# Mutating a minibinder against Flavobacterium shikimate kinase

The target was shikimate kinase from Flavobacterium.

Target sequence: MFKVVLTGYMGSGKSTIGALLAQQLGCALVELDFEIEAAAGISIPTLFAEKGELAFRKLEHHSFEQWMQSPDSFVMSTGGGTPCYYNHHEWLQREHVYSVYLKGSVATLAQRLQSQKAQRPLIQNLPEAELEEYIAKHLFDRNYYYLQSRFIVPIDGKTPEEIVMEIRQWLAQKGV

Starting binder sequence: QPIEIDDVMLADNTRYLRRQGVKNLRPHLGDDAEDLAVEERLKRVIGDEGSSNEEMREAIVAFQRRLAAKGIHSVEFAKR

Computed backbone of the complex, before any changes:
Amino acid sequence: MFKVVLTGYMGSGKSTIGALLAQQLGCALVELDFEIEAAAGISIPTLFAEKGELAFRKLEHHSFEQWMQSPDSFVMSTGGGTPCYYNHHEWLQREHVYSVYLKGSVATLAQRLQSQKAQRPLIQNLPEAELEEYIAKHLFDRNYYYLQSRFIVPIDGKTPEEIVMEIRQWLAQKGV
Amino acid sequence: QPIEIDDVMLADNTRYLRRQGVKNLRPHLGDDAEDLAVEERLKRVIGDEGSSNEEMREAIVAFQRRLAAKGIHSVEFAKR
């Protein structure tokens, strides 16, 4: 039994890497955002707008802990803030939990998020220079939490296939 | 838990902190002695162009550990 947990800021590729990795390991893919939406019965943007952050974070916490207590093997793609709440970061070092930080530089994340801006209301109207400052601030405040991951994978200049290969190599070293 | 930042993270953190300036460090940790010491150390290092990368790394790590100990993490996601 193994639990691979992908952490990182929005735009780091957690969903893409998670899907490829779950396919190659032959296990379930848990997209935490989808689990939260299923539990809420509404989309995450609607949940925030109608019920606020506290309601979202409670559902995130319930969904995260339910899967972390499961006997099943899986790959989980977490939200960008997931490690920061309810002491979720403490799970990242536990036995059978194989946490991976997909680490992007401010420049790489800004470039990726600029191309996705239309789908992300919080950044939709930010000028490019303000987007980099926004990312830099969040990464600075969140570094501690992401760095609680057992394996750190720099993503700059790498293809998804290269990133998955590095993760698979590390997992093989751990007997996964 | 100990943390380590690499050269890329150091460059990004240093650039961000220098843009904020010494008097505008965000977030302010609070007023207990450890909070003030960690903040003052970081302000001194970012204000001194002669500080080594290792001095900067150590000051940043200490500051980020205090942020986490106080539960401070910026979550703009939640404002939607």

All structures and binding outcomes were predicted by computer, not measured.

## Design 1: D12S, Q64N, A68G

Probably, these mutations left the binder gripping the target far less tightly than the starting design did. No reliable pose emerged. D12 in helix 1 had hydrogen-bonded to the target's V106 backbone. In helix 3, Q64 had bonded to the target's F140 backbone and A68 had rested on Y144 and Y145. Shorter side chains may have fallen short, and glycine can loosen a helix.

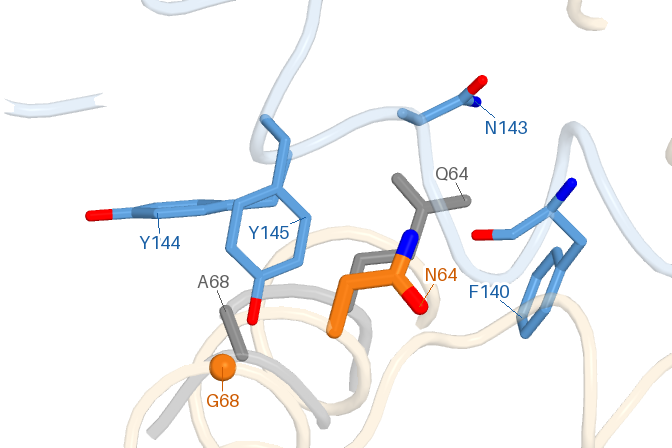
Q64N and A68G overlaid on the earlier pose near target F140, N143, Y144 and Y145, with old side chains gray, new ones orange and target residues blue. Throughout, dashed lines are the polar contacts of just the one model drawn; the text follows the consensus of the predictions, so the two can differ.

## Design 2: I5S, R19G, H73F

With these mutations, the binder was predicted to hold the target much less firmly, and its placement was uncertain. I5 and R19 had made little target contact, but loop residue H73 had hydrogen-bonded to the target's C84 backbone and lain against Y85 and Y145. Phenylalanine lacks histidine's polar nitrogens, though glycine in helix 1 could also have been responsible.

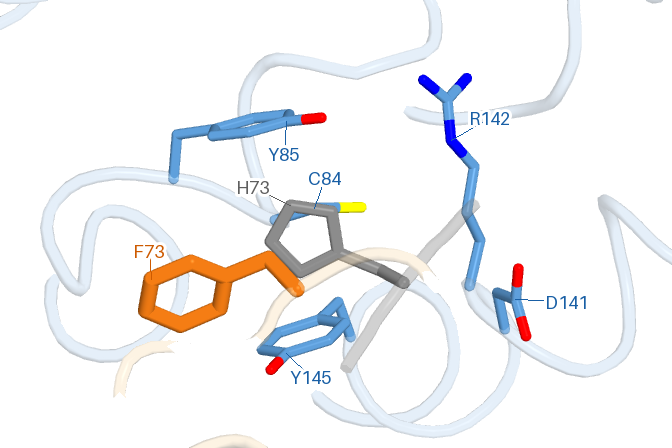
H73F beside target C84, Y85, D141, R142 and Y145.

## Design 3: L42F

Where L42F was made, the predicted affinity climbed. In helix 2, leucine had made no lasting target contact, whereas the larger phenylalanine reached the target's F140, plausibly adding aromatic packing. The pose also shifted: binder V75 settled against F140 and formed backbone hydrogen bonds to target K137 and D141, while binder Q1 let go of Y144 and Q148. This became the best design so far.

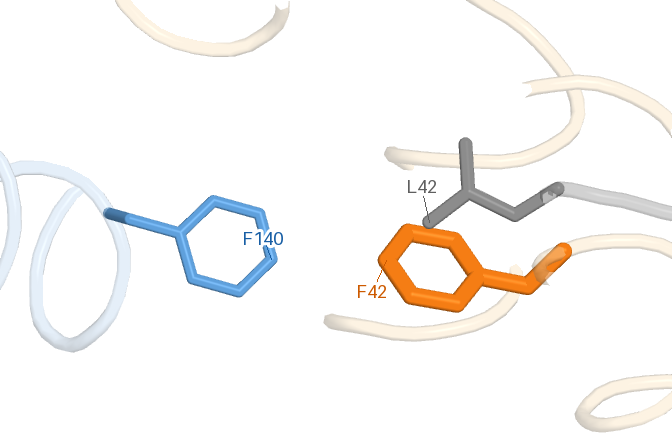
L42F beside target F140.

## Design 4: K23E, R65E, L67R

These mutations left the design a stronger binder in the prediction. In helix 3, L67 had no longer been in steady contact, but R67 hydrogen-bonded to the target's F140 backbone and formed a salt bridge with D141. E65 lay on target Y144 as arginine had, and loop residue E23 stayed clear. Binder Q1 also gained backbone hydrogen bonds to Y144 and Q148. No mutation could be credited alone, and all were carried forward with F42 as the best design so far.

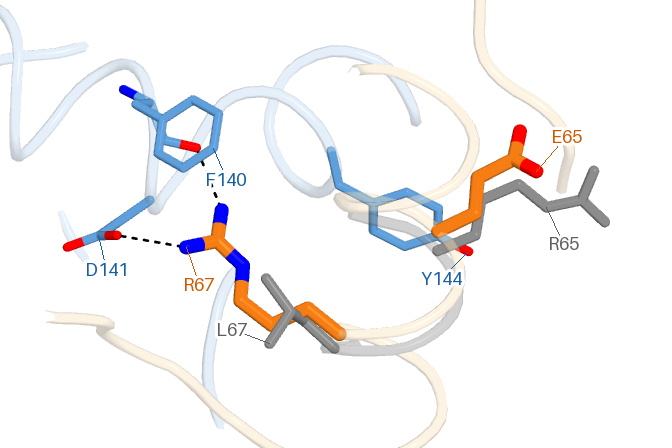
L67R and R65E beside target F140, D141 and Y144.

## Design 5: L17M

L17M probably made the binder attach far less tightly. Methionine in helix 1 still lay against the target's F140, as leucine had, but binder R67 and H73 lost packing against target D141 and Y85, respectively. Branched leucine may have supported the fit better than flexible methionine, although the contacts did not explain so large a drop.

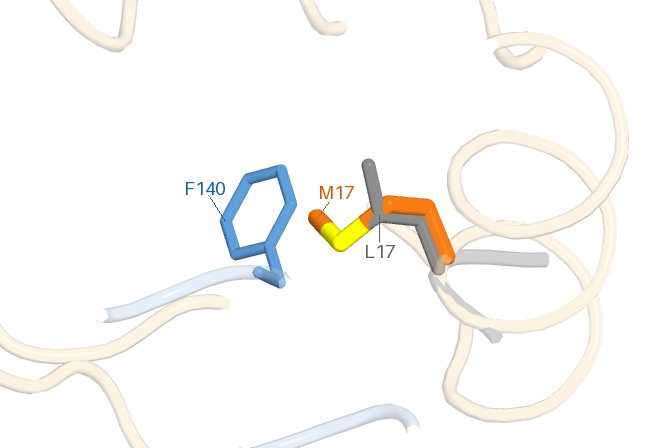
L17M beside target F140.

## Design 6: R67L

With R67L, the binder was expected to hold the target about as firmly as the best design so far. Restoring leucine removed this position's contacts with target F140 and D141, including the salt bridge. That bridge therefore seemed dispensable, perhaps because water competes for exposed charges, and design 4's gain may have owed more to its glutamates. R67 was kept.

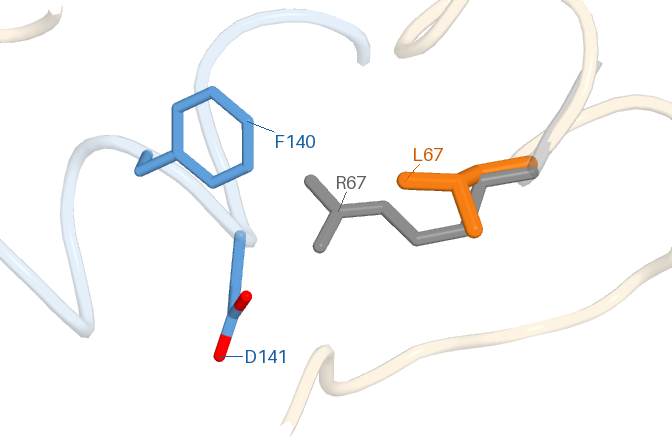
R67L beside target F140 and D141.

## Design 7: Y16A

Where Y16A was introduced, the computed affinity fell steeply. The tyrosine in helix 1 had spanned target E133, A136, K137 and F140, whereas alanine touched only A136. Binder Q20 gained contact with K137, but S74 lost its hydrogen bonds to K137 and D141, and E76 its salt bridge to K137. The ring apparently both covered the target helix and helped seat the binder's loop.

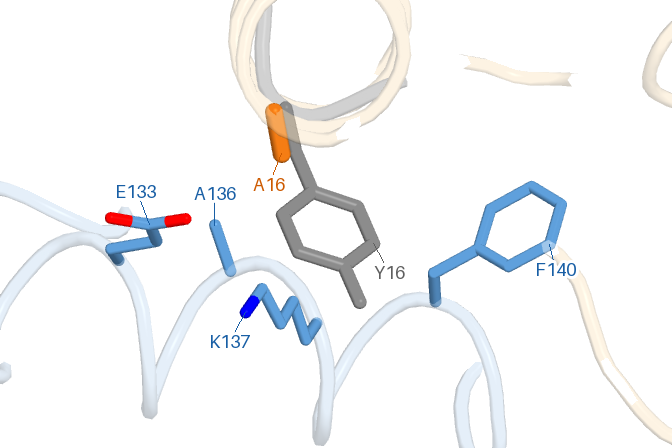
Y16A beside target E133, A136, K137 and F140.

## Design 8: L17T, R19Y, F77W

This combination left a much weaker predicted binder, with no dependable pose. L17 had rested on the target's F140, while R19 and loop residue F77 had only grazed E133 and F140, respectively. Smaller, more polar threonine may have spoiled the fit at the position that had already proved sensitive, but the new aromatic side chains could also have contributed.

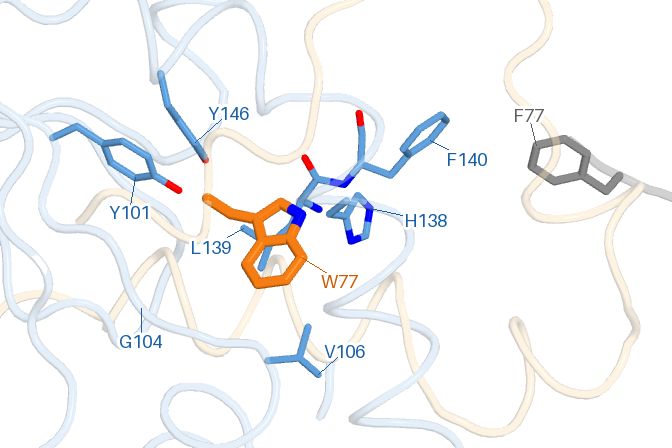
F77W overlaid on the earlier pose near target Y101, G104, V106, H138, L139, F140 and Y146.

## Design 9: F42Y, E65S, A68S

In all likelihood, these mutations left binding much looser. Y42 still met the target's F140, and S68 added a hydrogen bond to Y145, but S65 barely reached Y144. Binder N13 lost its hydrogen bond to target N143, and R67 its packing on F140 and D141. Serines may have destabilized helix 3, or the new tyrosine hydroxyl may have suited its nonpolar surroundings poorly.

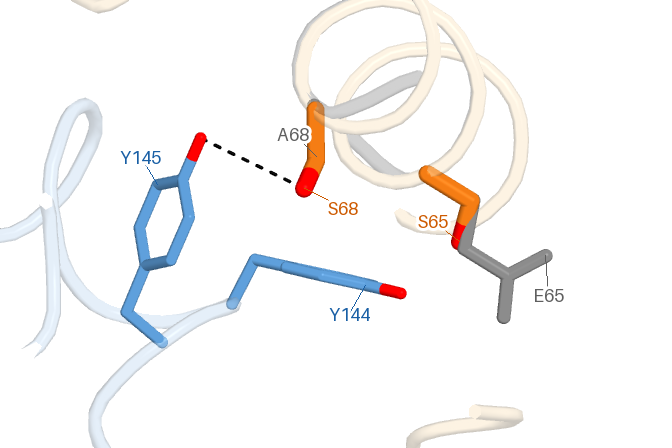
A68S and E65S beside target Y144 and Y145.

## Design 10: I60E, A68F, H73Y

With these mutations, the modelled hold on the target was far weaker, and no pose could be trusted. I60 in helix 3 had brushed the target's F140, A68 had sat against Y144, and H73 had engaged C84 and Y85. Larger rings might have crowded the interface, or a charge at position 60 might have disturbed the binder's own packing.

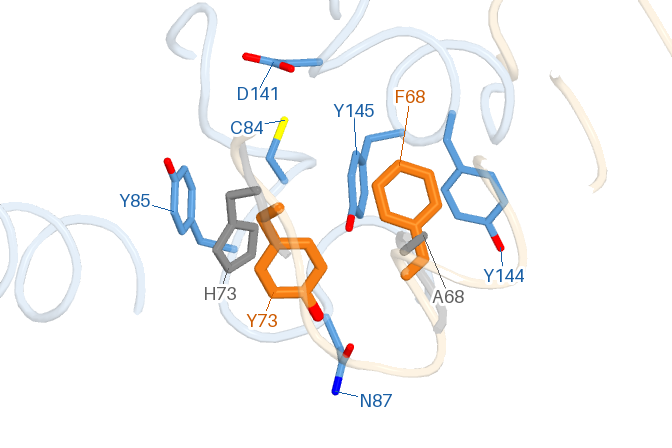
H73Y and A68F overlaid on the earlier pose near target C84, Y85, N87, D141, Y144 and Y145.

## Design 11: Q64K, E65K, I72A

Where these mutations were combined, the expected affinity dropped sharply. K64 kept the hydrogen bond to the target's F140 backbone and added contacts with N143 and Y144, while K65 stayed on Y144. Loop residue A72 lost isoleucine's faint contact with Y145. Elsewhere, binder Q1 and N13 lost their hydrogen bonds to the target, so the local gains may have come at the expense of the wider fit.

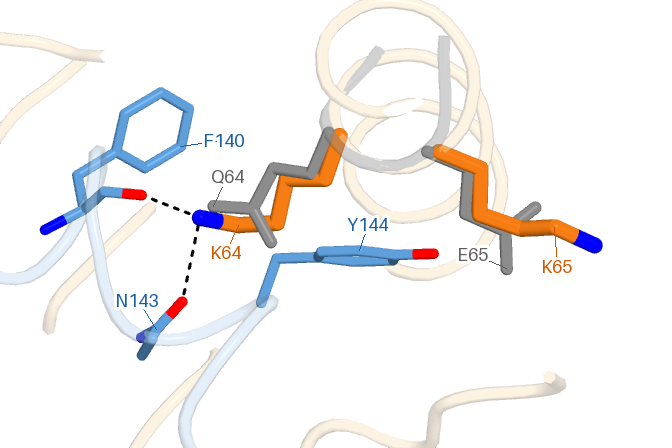
Q64K and E65K beside target F140, N143 and Y144.

## Design 12: M9Q

M9Q left an about equally good binder in the prediction. Methionine in helix 1 had touched target K103, N143 and L147, and the more polar glutamine kept only K103. The nonpolar contact with L147 thus appeared to matter little. M9 was retained.

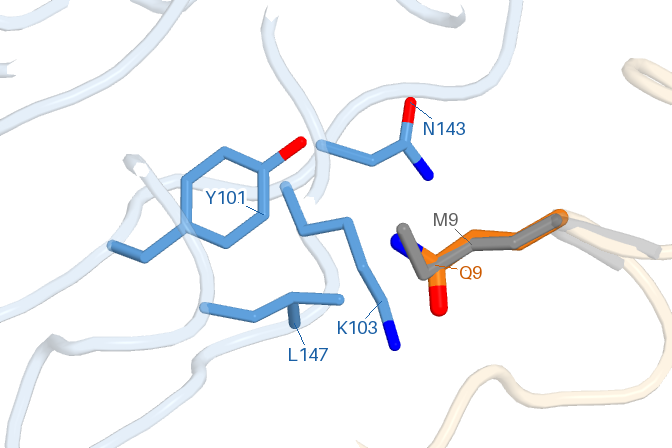
M9Q beside target Y101, K103, N143 and L147.

## Design 13: N13Y

Most likely, N13Y left the binder bound about as tightly. Tyrosine in helix 1 preserved asparagine's contact with target F140 and its hydrogen bond to N143, and also reached L139. Binder R19 gained a salt bridge with target E133, while M9 lost touch with N143. There was evidently room for a ring but no clear benefit, so N13 stayed.

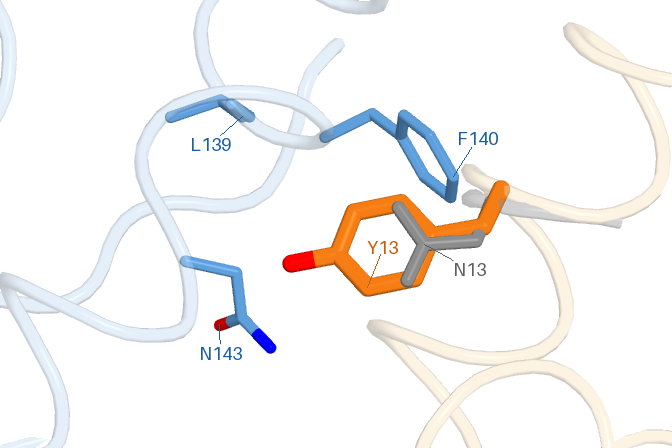
N13Y beside target L139, F140 and N143.

## Design 14: E4K, D12R, L17F

With these mutations, the binder was computed to hold on much less firmly. R12 traded the hydrogen bond to the target's V106 backbone for a salt bridge with E132. F17 remained on target F140, K4 only skimmed L147 as before, and binder Q1 lost its backbone hydrogen bonds. Losing the V106 bond or replacing L17 could each have accounted for the decline.

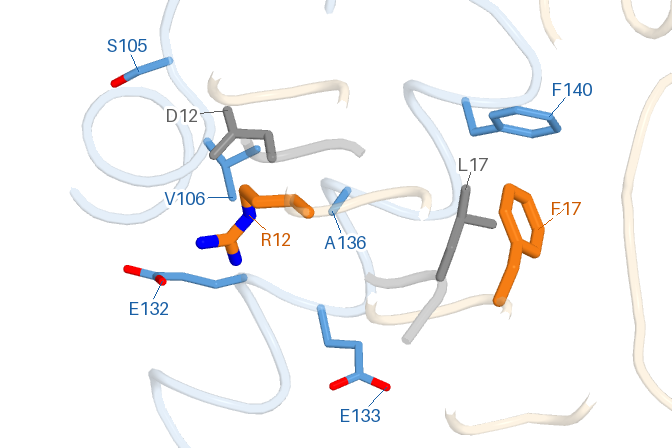
D12R and L17F beside target S105, V106, E132, E133, A136 and F140.

## Design 15: D12Q

Where D12Q was made, the predicted affinity was roughly preserved. Glutamine kept the hydrogen bond to the target's V106 backbone and also touched S105. This suggested that the position needed no negative charge, and that a neutral hydrogen-bonding group could serve. D12 was retained.

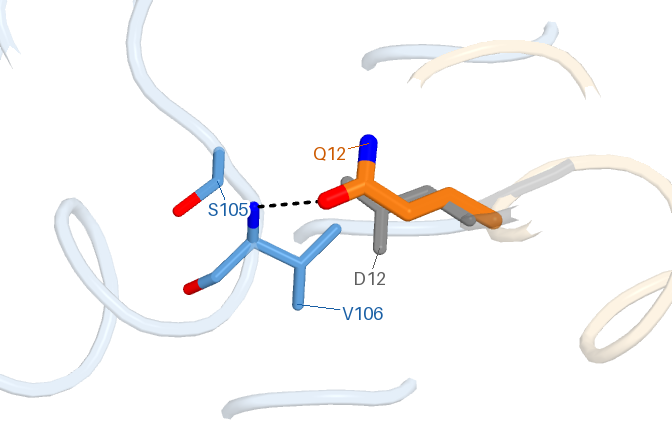
D12Q beside target S105 and V106.

## Design 16: I3D, F63N, E76Q

These mutations left a far poorer predicted binder, whose pose was unresolved. Loop residue I3 had covered target Y144 and L147, F63 in helix 3 had pressed on F140, and loop residue E76 had formed a salt bridge with K137. Making the nonpolar residues polar while removing that charge plausibly weakened several parts of the interface at once.

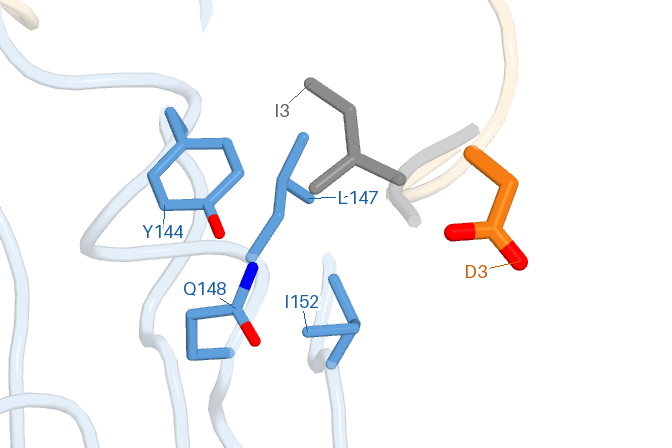
I3D overlaid on the earlier pose near target Y144, L147, Q148 and I152.

## Design 17: M9E

M9E probably left binding about as tight as before. Glutamate lost methionine's contact with target L147 but still touched K103 and N143. It hydrogen-bonded to N143, while binder N13 lost its own bond there and its contact with F140. As with glutamine, the position seemed tolerant of polarity, and the mutation was not carried forward.

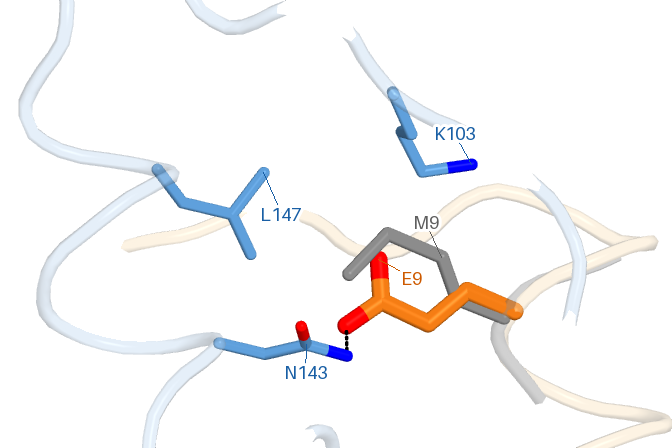
M9E beside target K103, N143 and L147.

## Design 18: V8N, I72V, V75I

With these mutations, the binder was predicted to hold the target less firmly. N8 in helix 1 lost valine's contact with target S105. In the loop, V72 still just brushed Y145, and I75 kept the backbone hydrogen bonds to K137 and D141 and the packing on F140. The lost S105 contact was a possible cause, but was not tested alone.

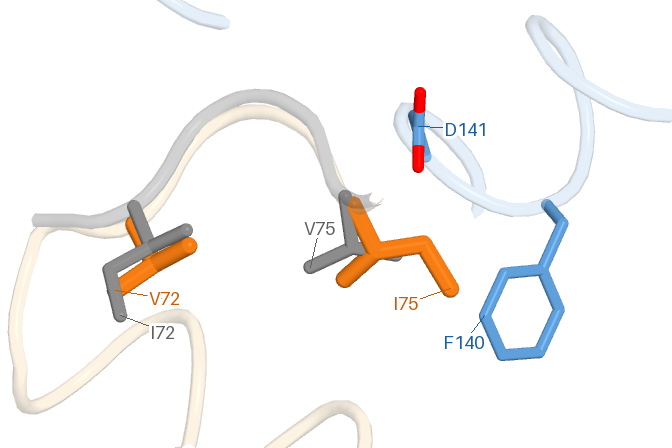
V75I and I72V beside target F140 and D141.

## The best design overall

Design 4 ranked best, carrying K23E, L42F, R65E and L67R. It had a confidently modelled interface and was predicted to bind more strongly than the starting design.

Final binder sequence: QPIEIDDVMLADNTRYLRRQGVENLRPHLGDDAEDLAVEERFKRVIGDEGSSNEEMREAIVAFQERRAAKGIHSVEFAKR

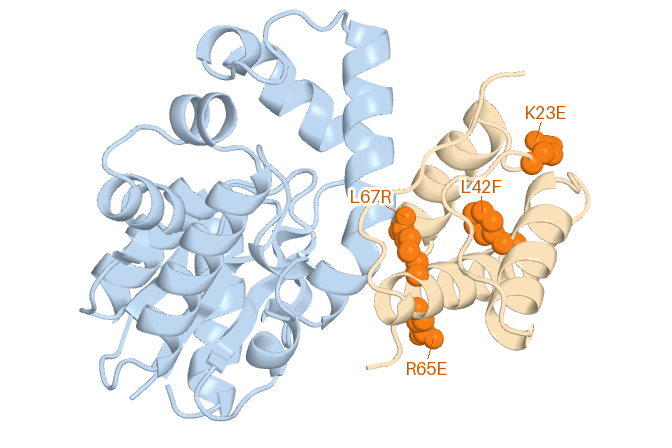
The whole final complex, with the target pale blue, the binder pale orange and side chains that differ from the start as orange spheres.

## What the predictions favored for this target

The predictions favored nonpolar packing around the target's F140, supplied by binder Y16, L17, F42, F63 and V75. Single mutations gave the clearest evidence, supporting a large aromatic side chain over alanine at 16, leucine over methionine at 17, and phenylalanine over leucine at 42.

Around that center, binder D12 and Q64 hydrogen-bonded to the target's backbone, H73 engaged C84 and Y85, and the loop from S74 to E76 held K137 and D141. Binder I3 and the small A68 covered target Y144. Binder positions 9, 12, 13 and 67 tolerated the single substitutions tried, including glutamine at 12, which kept its hydrogen bond.

The predictions argued against shrinking Y16 or replacing L17. They also disfavored changing A68 or H73 and making I3 or F63 polar, though those mutations were tested only in combinations. An added hydrogen bond or salt bridge was not in itself a sign of stronger predicted binding.